Editing a minibinder against ribosomal protein uL23

The target was the bacterial large ribosomal subunit protein uL23: MNPNDIIIRPVISEKSTLMMEDNKYVFKVATNANKHTVKMAIKEIFGVVPEKVNIINVRGKNRRLRYRVGKKAAWKKAIVTLKAGDKIQIFEGQ

The starting design was a helical minibinder of 92 residues: MKKALKKLFKKMREIRKKAKEGKLDVEKDAEEAAEILRSLPEDVGKEMLKEMKEYLRKLKEGADPDDEDLKEEIEEAIDDILLKYMKKLLQQ

Predicted starting complex, target first:
């Protein structure tokens, strides 16, 4: 299975940015992903083997406080914890 | 990248506080955001600054600073810019 089919995109928000200080990185992953397939995908894409992967199913949303048409689909996220000293290079930089 | 993002989100918190207090100065706050974003690659920083200016405009026009939908909207815009940049890096 292609690793890019498992790791869909990074998830960058105020909360996920703070988690990077603890060597934790958040990704949106395929709905059929599991801890093992995410570990292997991170290894292939970024060259590091995660210490731990936590999978979280994120519920879809129907409505917000201000009325809006449409729904947000459910999706799956992975919280990838790296060993001390390991880095995902695309988050390192200026 | 991580350091600039942390500063940017801190600035966004300050902007929301200023909006609640009626002290938002769109031009000054945009300049402060531009300074933070100057440390990023030029195309990334320019795109993010455009989004920050739109965020400031909405707050100045009366959008609720505590609106979770608005907060999510700006976060998603920033995330989309970074996805595009990261795709370019990984293709090399």
């Amino acid at each position: 299975m292609n690793p890019n089919d498992i790791i869909i995109r990074p998830v960058i928000s105020e909360k996920s940015t703070l988690m990077m200080e603890d060597n934790k990185y958040v990704f949106k992953v395929a709905t059929n992903a599991n801890k093992h397939t995410v570990k292997m995908a991170i290894k292939e894409i970024f060259g590091v083997v995660p210490e731990k992967v936590n999978i979280i199913n994120v519920r879809g949303k129907n409505r917000r406080l201000r009325y809006r048409v449409g729904k947000k689909a459910a999706w799956k996220k992975a919280i990838v914890t790296l060993k001390a000293g390991d880095k995902i290079q695309i988050f390192e930089g200026q | 990248m991580k350091k600039a993002l942390k500063k940017l989100f801190k600035k966004m918190r300050e902007i929301r506080k200023k909006a609640k207090e009626g002290k938002l100065d769109v031009e000054k706050d945009a300049e402060e955001a531009a300074e933070i974003l100057r440390s990023l690659p030029e195309d990334v920083g320019k795109e993010m600054l455009k989004e920050m200016k739109e965020y400031l405009r909405k707050l100045k026009e009366g959008a609720d600073p505590d609106d979770e939908d608005l907060k999510e909207e700006i976060e998603e815009a920033i995330d989309d810019i970074l996805l595009k940049y990261m795709k370019k890096l990984l293709q090399q």

The site centred on the target's stretch from R9 to T17, which ran from a strand through a loop into a helix, with hydrophobic I12 between positive R9 and negative E14. From binder helix 1, L5 rested on target I12 and F9 lay across target S13, E14 and T17. From helix 4, E75 and D79 hydrogen-bonded to the target backbone, D79 and D80 paired with target R9, and L82, L83 and M86 added packing. All structures and outcomes here were computed, with each effect judged from the predicted interface and none confirmed by experiment.

The first mutant, M1S/E47L/D80E, was predicted to be severely damaging and had no reliable placement on the target. In the starting binder, M1 had made a main-chain hydrogen bond with target G93, D80 had paired with target R9, and E47 had lacked a steady partner. Glutamate kept the charge at position 80 but lengthened its reach, which may have mattered, although the three effects could not be separated. The starting design remained the running best.

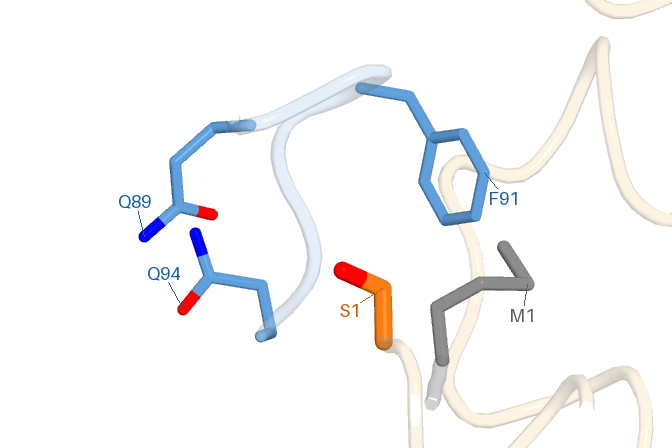
Binder edit M1S is shown with target Q89, F91 and Q94, the old side chain in gray, the new one in orange and the target residues in blue. Here and below, any dashes link polar atoms that lie close in one sampled model; some don't hold up in repeat predictions, and the text doesn't count them.

F9I/P41G/A63G came out behind in the prediction. Binder I9 still lay against target E14 and T17 but no longer reached S13, suggesting that a smaller, branched side chain covered this patch less well than the ring. The glycines replaced loop residues with little or no target contact, though they could have loosened the binder's fold.

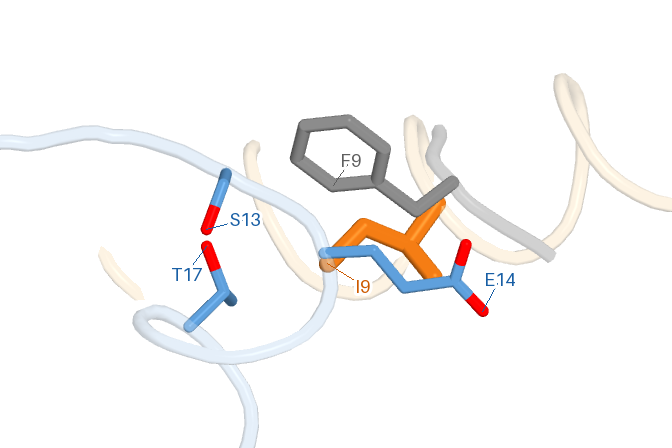
Binder edit F9I is shown with target S13, E14 and T17.

The single edit D79S was predicted to be advantageous. Serine kept the hydrogen bond to the backbone of target I12 and the packing against that residue, while giving up the aspartate's contacts with target V11 and R9, including a salt bridge. Elsewhere, binder M1 settled against target F91 and binder K2 against target Y25. A small neutral hydroxyl probably suited this close approach better than a carboxylate, which is costly to strip of water. D79S was carried forward in the new running best.

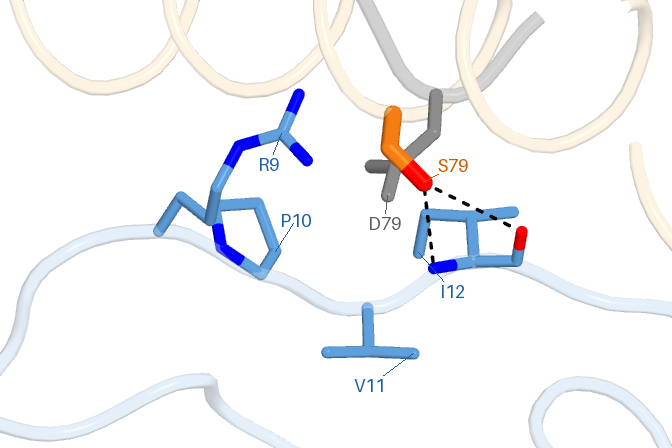
Binder edit D79S is shown with target R9, P10, V11 and I12.

With F9D, the modelled interface deteriorated sharply. In the running best, the binder's ring had spanned target I12, S13, E14 and T17, and without it no dependable complex emerged. Aspartate removed a broad nonpolar surface and would have put a negative charge near target E14, and both probably contributed.

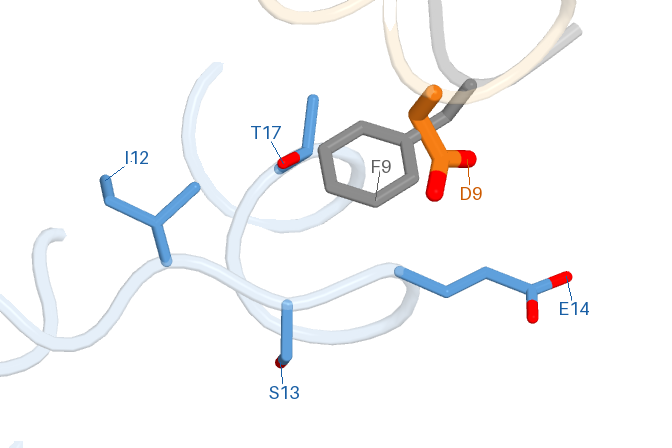
Binder edit F9D is shown with target I12, S13, E14 and T17.

K2V/E72M/E76P came out far behind in the prediction. Binder V2 still touched target M20 and F91, but lost the lysine's salt bridge to target E92 and the hydrogen bonds to target Y25 and F91. Binder M72 could not replace the salt bridge to target K72. Position 76 had only grazed target R9, yet a proline there may have distorted helix 4, which would fit the loss of the neighbouring bond from binder E75 to the backbone of target E14.

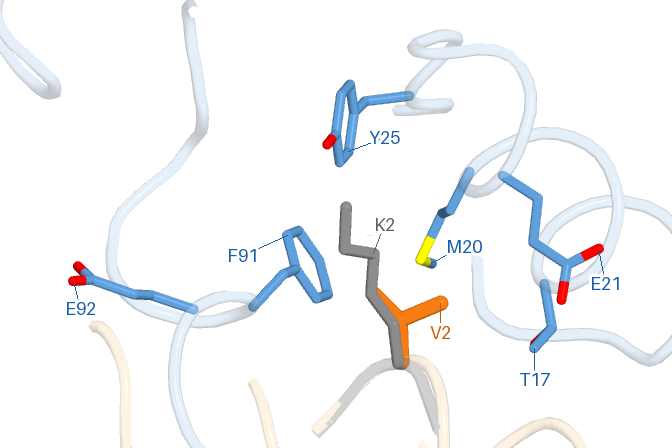
Binder edit K2V is shown with target M20, Y25, F91 and E92.

F9Q was predicted to be damaging. The glutamine kept contact with target E14 and T17 and even added a hydrogen bond to the backbone of target S13. The surrounding interface shifted, however: despite some new contacts along helix 4, binder L5 left target I12, binder K2 stopped packing against target Y25, and binder E75 lost its backbone bond. The polar gains apparently did not make up for the ring.

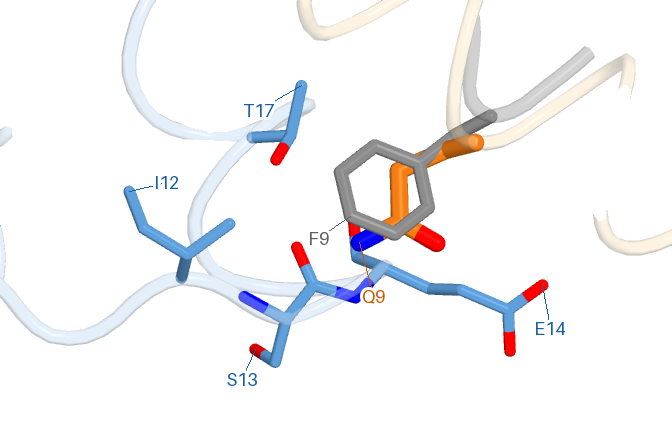
Binder edit F9Q is shown with target I12, S13, E14 and T17.

The modelled interface deteriorated greatly with F9I/I15L/E75I, leaving the binder's position uncertain. Binder I15 had made no lasting target contact, and F9I had appeared earlier in a mutant that still docked. That cast suspicion on E75I, since isoleucine could not reproduce the glutamate's hydrogen bond to the backbone of target E14, but the edit was not tested alone.

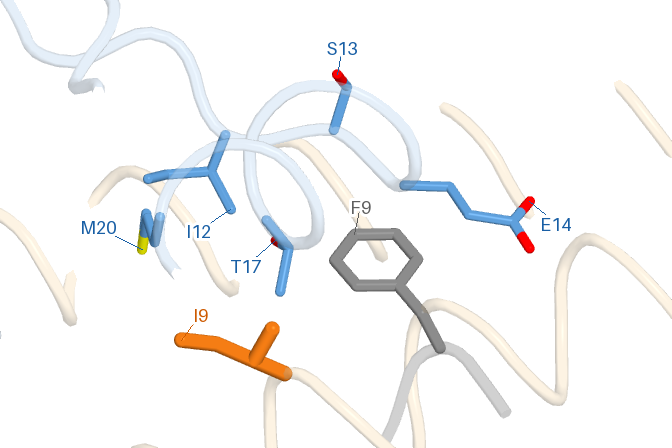
Binder edit F9I is overlaid on the earlier design's pose, with target I12, S13, E14, T17 and M20.

E75Y/S79Q/D80K was predicted to be highly damaging, and no trustworthy arrangement of the two chains was found. The edits enlarged both binder residues that bonded to the target backbone at I12 and E14, and reversed the charge facing target R9. Crowding and repulsion were both plausible causes.

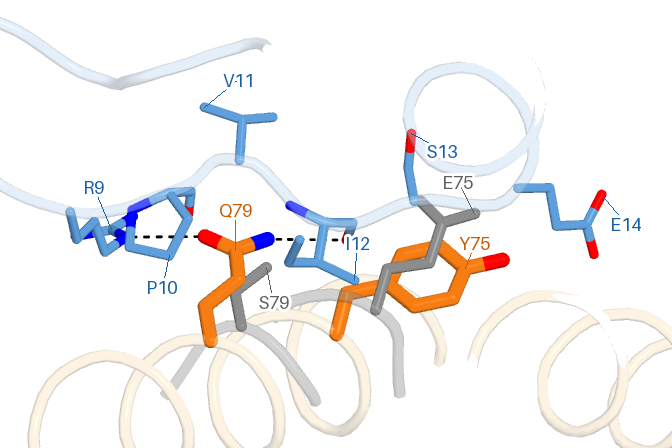
Binder edits S79Q and E75Y are shown with the target stretch from R9 to E14.

D80L/L83V/L89F fell far behind in the prediction. Binder L80 merely brushed target R9 where aspartate had formed a salt bridge, and the shorter V83 kept target R9 but lost P10. Binder F89 lay against target Q89, whereas leucine had touched target I90. Binder E76 picked up a salt bridge to target R9, apparently too little to offset the disruption along helix 4.

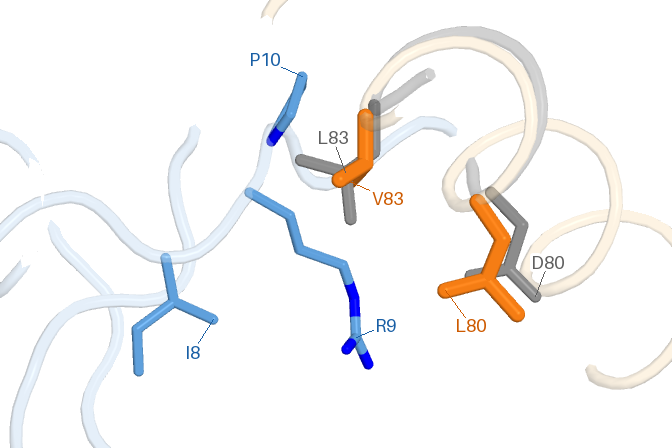
Binder edits L83V and D80L are shown with target I8, R9 and P10.

With M1Q/R13V/M86K, the modelled interface deteriorated badly, and the binder could not be placed with confidence. Binder M1 and M86 had rested on target F91 and I90, respectively, hydrophobic partners likely to suit glutamine and lysine less well. Valine at binder position 13 also removed a charged partner for target E14. Any of these could have contributed.

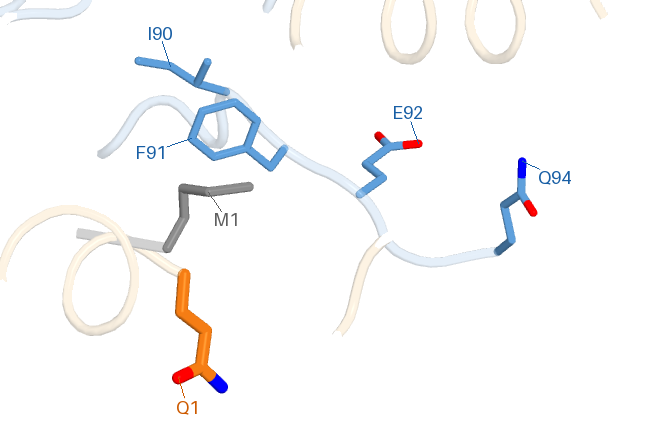
Binder edit M1Q is shown with target I90, F91, E92 and Q94.

L5V/F9D/M86A was predicted to be severely damaging, again with no credible docking. F9D had done as much alone, so this mutant said little about shortening binder L5 beside target I12 or binder M86 beside target I90, except that neither rescued it.

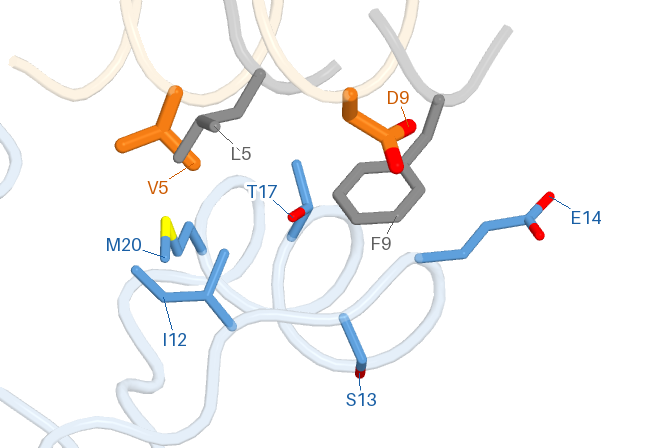
Binder edits F9D and L5V are shown with target I12, S13, E14, T17 and M20.

E75K/D80S/L82A came out a long way behind in the prediction, without a well-defined binding mode. Lysine could not accept a hydrogen bond from the backbone of target E14, serine offered no charge to target R9, and alanine offered much less surface to target I12. Three kinds of interaction were thus altered together, and their shares remained unknown.

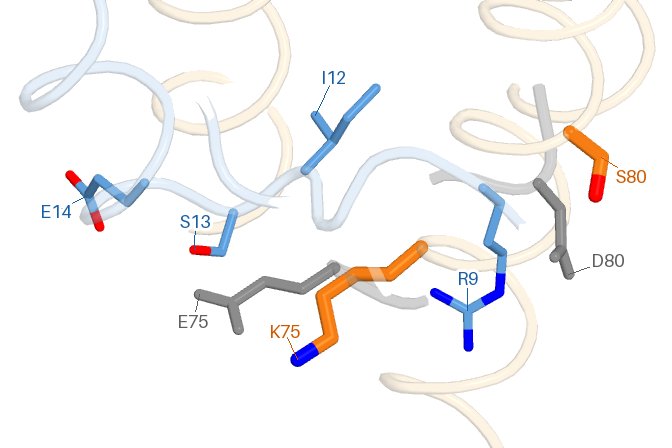
Binder edits E75K and D80S are shown with target R9, I12, S13 and E14.

With E76D/L82I/L83D, the modelled interface improved. Binder D76 formed a salt bridge with target R9, which the glutamate had scarcely reached. Binder I82 kept the contact with target I12, and D83 lay against target R9 and P10 as leucine had. Binder K87 gained a hydrogen bond to the backbone of target I8, binder M1 a main-chain bond to target F91, and binder E72 a salt bridge to target K61, while binder K2 lost its contacts with target Y25 and its packing against F91. A more acidic surface around target R9 was a reasonable explanation, though no single edit could take the credit. All three joined D79S in the running best.

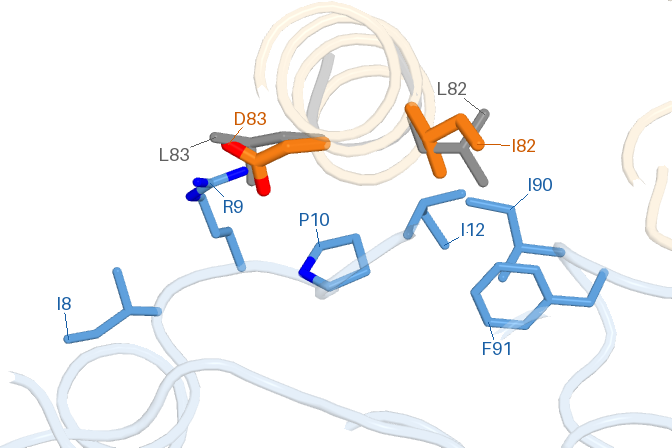
Binder edits L83D and L82I are shown with target I8, R9, P10, I12, I90 and F91.

D83F came out behind in the prediction. The ring added packing against target I8 while keeping R9 and P10, but binder D76 traded its salt bridge to target R9 for a hydrogen bond, and the new bonds from binder K87 and M1 disappeared. In this background aspartate was favored over phenylalanine, perhaps because it supported the surrounding polar network where a bulky ring disturbed it.

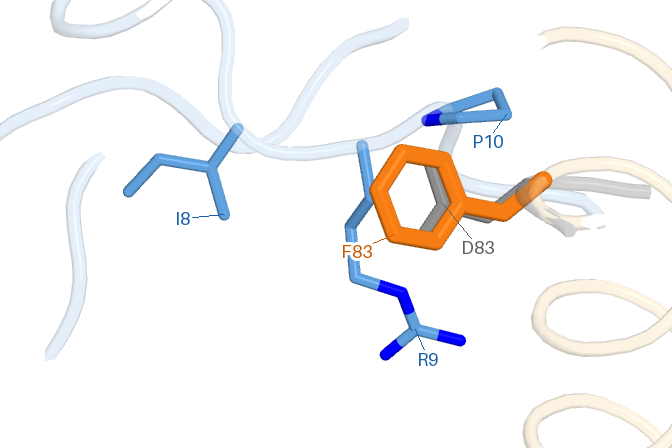
Binder edit D83F is shown with target I8, R9 and P10.

L40V/M86H/L90S was predicted to be damaging. Binder H86 stayed against target F46 and I90 but lost P10, binder S90 gave up the leucine's contact with target I45, and the bond from binder K87 to target I8 went too. Binder loop residue 40 had only skimmed target Q94. The likeliest reading was that polar side chains at the end of helix 4 were a poor match for this hydrophobic patch.

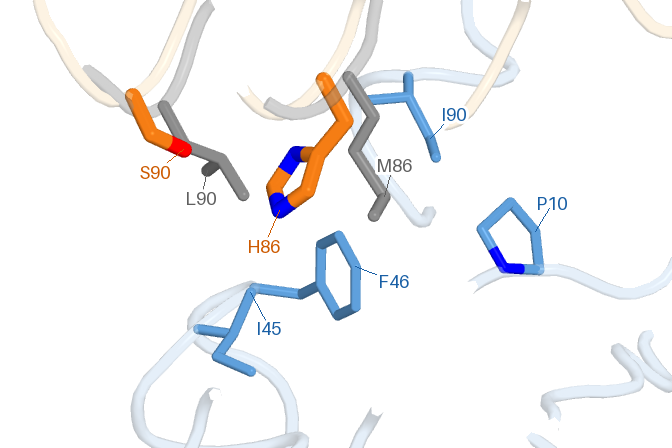
Binder edits M86H and L90S are shown with target P10, I45, F46 and I90.

The modelled interface deteriorated with L5I/S79G/M86I. Binder I86 kept all the methionine's partners, target P10, F46 and I90, so the contacts pointed more toward the other edits. Binder I5 moved from target I12 to T17, and G79, lacking a hydroxyl, lost the bond to the backbone of target I12. Binder K71 and E75 also lost their polar links to target E14. Small size alone was probably not enough at position 79.

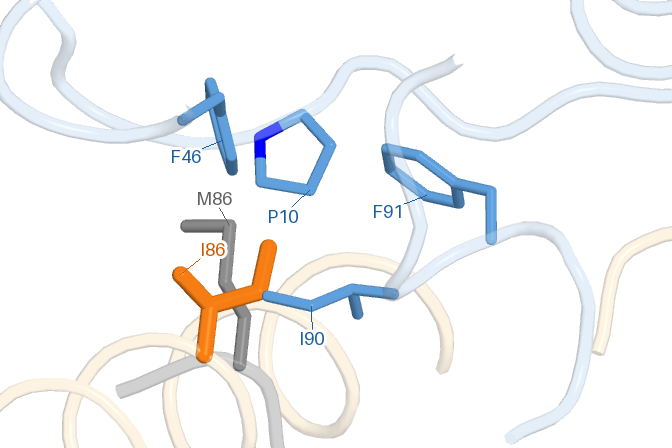
Binder edit M86I is shown with target P10, F46, I90 and F91.

The best design overall carried E76D/D79S/L82I/L83D and came out far ahead of the start in the prediction, with a confidently modelled interface: MKKALKKLFKKMREIRKKAKEGKLDVEKDAEEAAEILRSLPEDVGKEMLKEMKEYLRKLKEGADPDDEDLKEEIEDAISDIIDKYMKKLLQQ

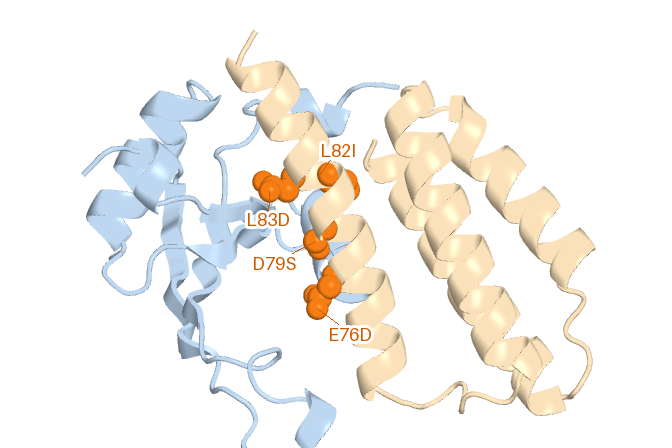
The whole final complex is shown with the target in pale blue, the binder in pale orange and the side chains that differ from the start as orange spheres.

Taken together, the predictions favored a binder that covered target I12 and its neighbours while hydrogen-bonding to their backbone. That meant phenylalanine at binder position 9, aliphatic side chains at 5 and 82, a small hydroxyl at 79 and glutamate at 75. Around this core they favored complementary charges: aspartates at binder 76, 80 and 83 near target R9, basic residues at 13, 16 and 71 facing target E14, and acids at 69 and 72 facing target K61, R63 and K72. Nonpolar binder residues at 86, 89 and 90 covered the patch formed by target P10, I45, F46 and I90, while binder M1 and K2 held the target's C-terminal segment.

The evidence was most direct at binder positions 9, 79 and 83, where single edits were made, and the rest was inferred from contacts and combined edits. The predictions argued against a polar or acidic replacement for binder F9, aspartate in place of S79, and an aromatic ring at 83. Less directly, they disfavored losing the backbone bonds from 75 and 79, removing or reversing the charge at 80, placing proline within helix 4, and making that helix's hydrophobic end polar.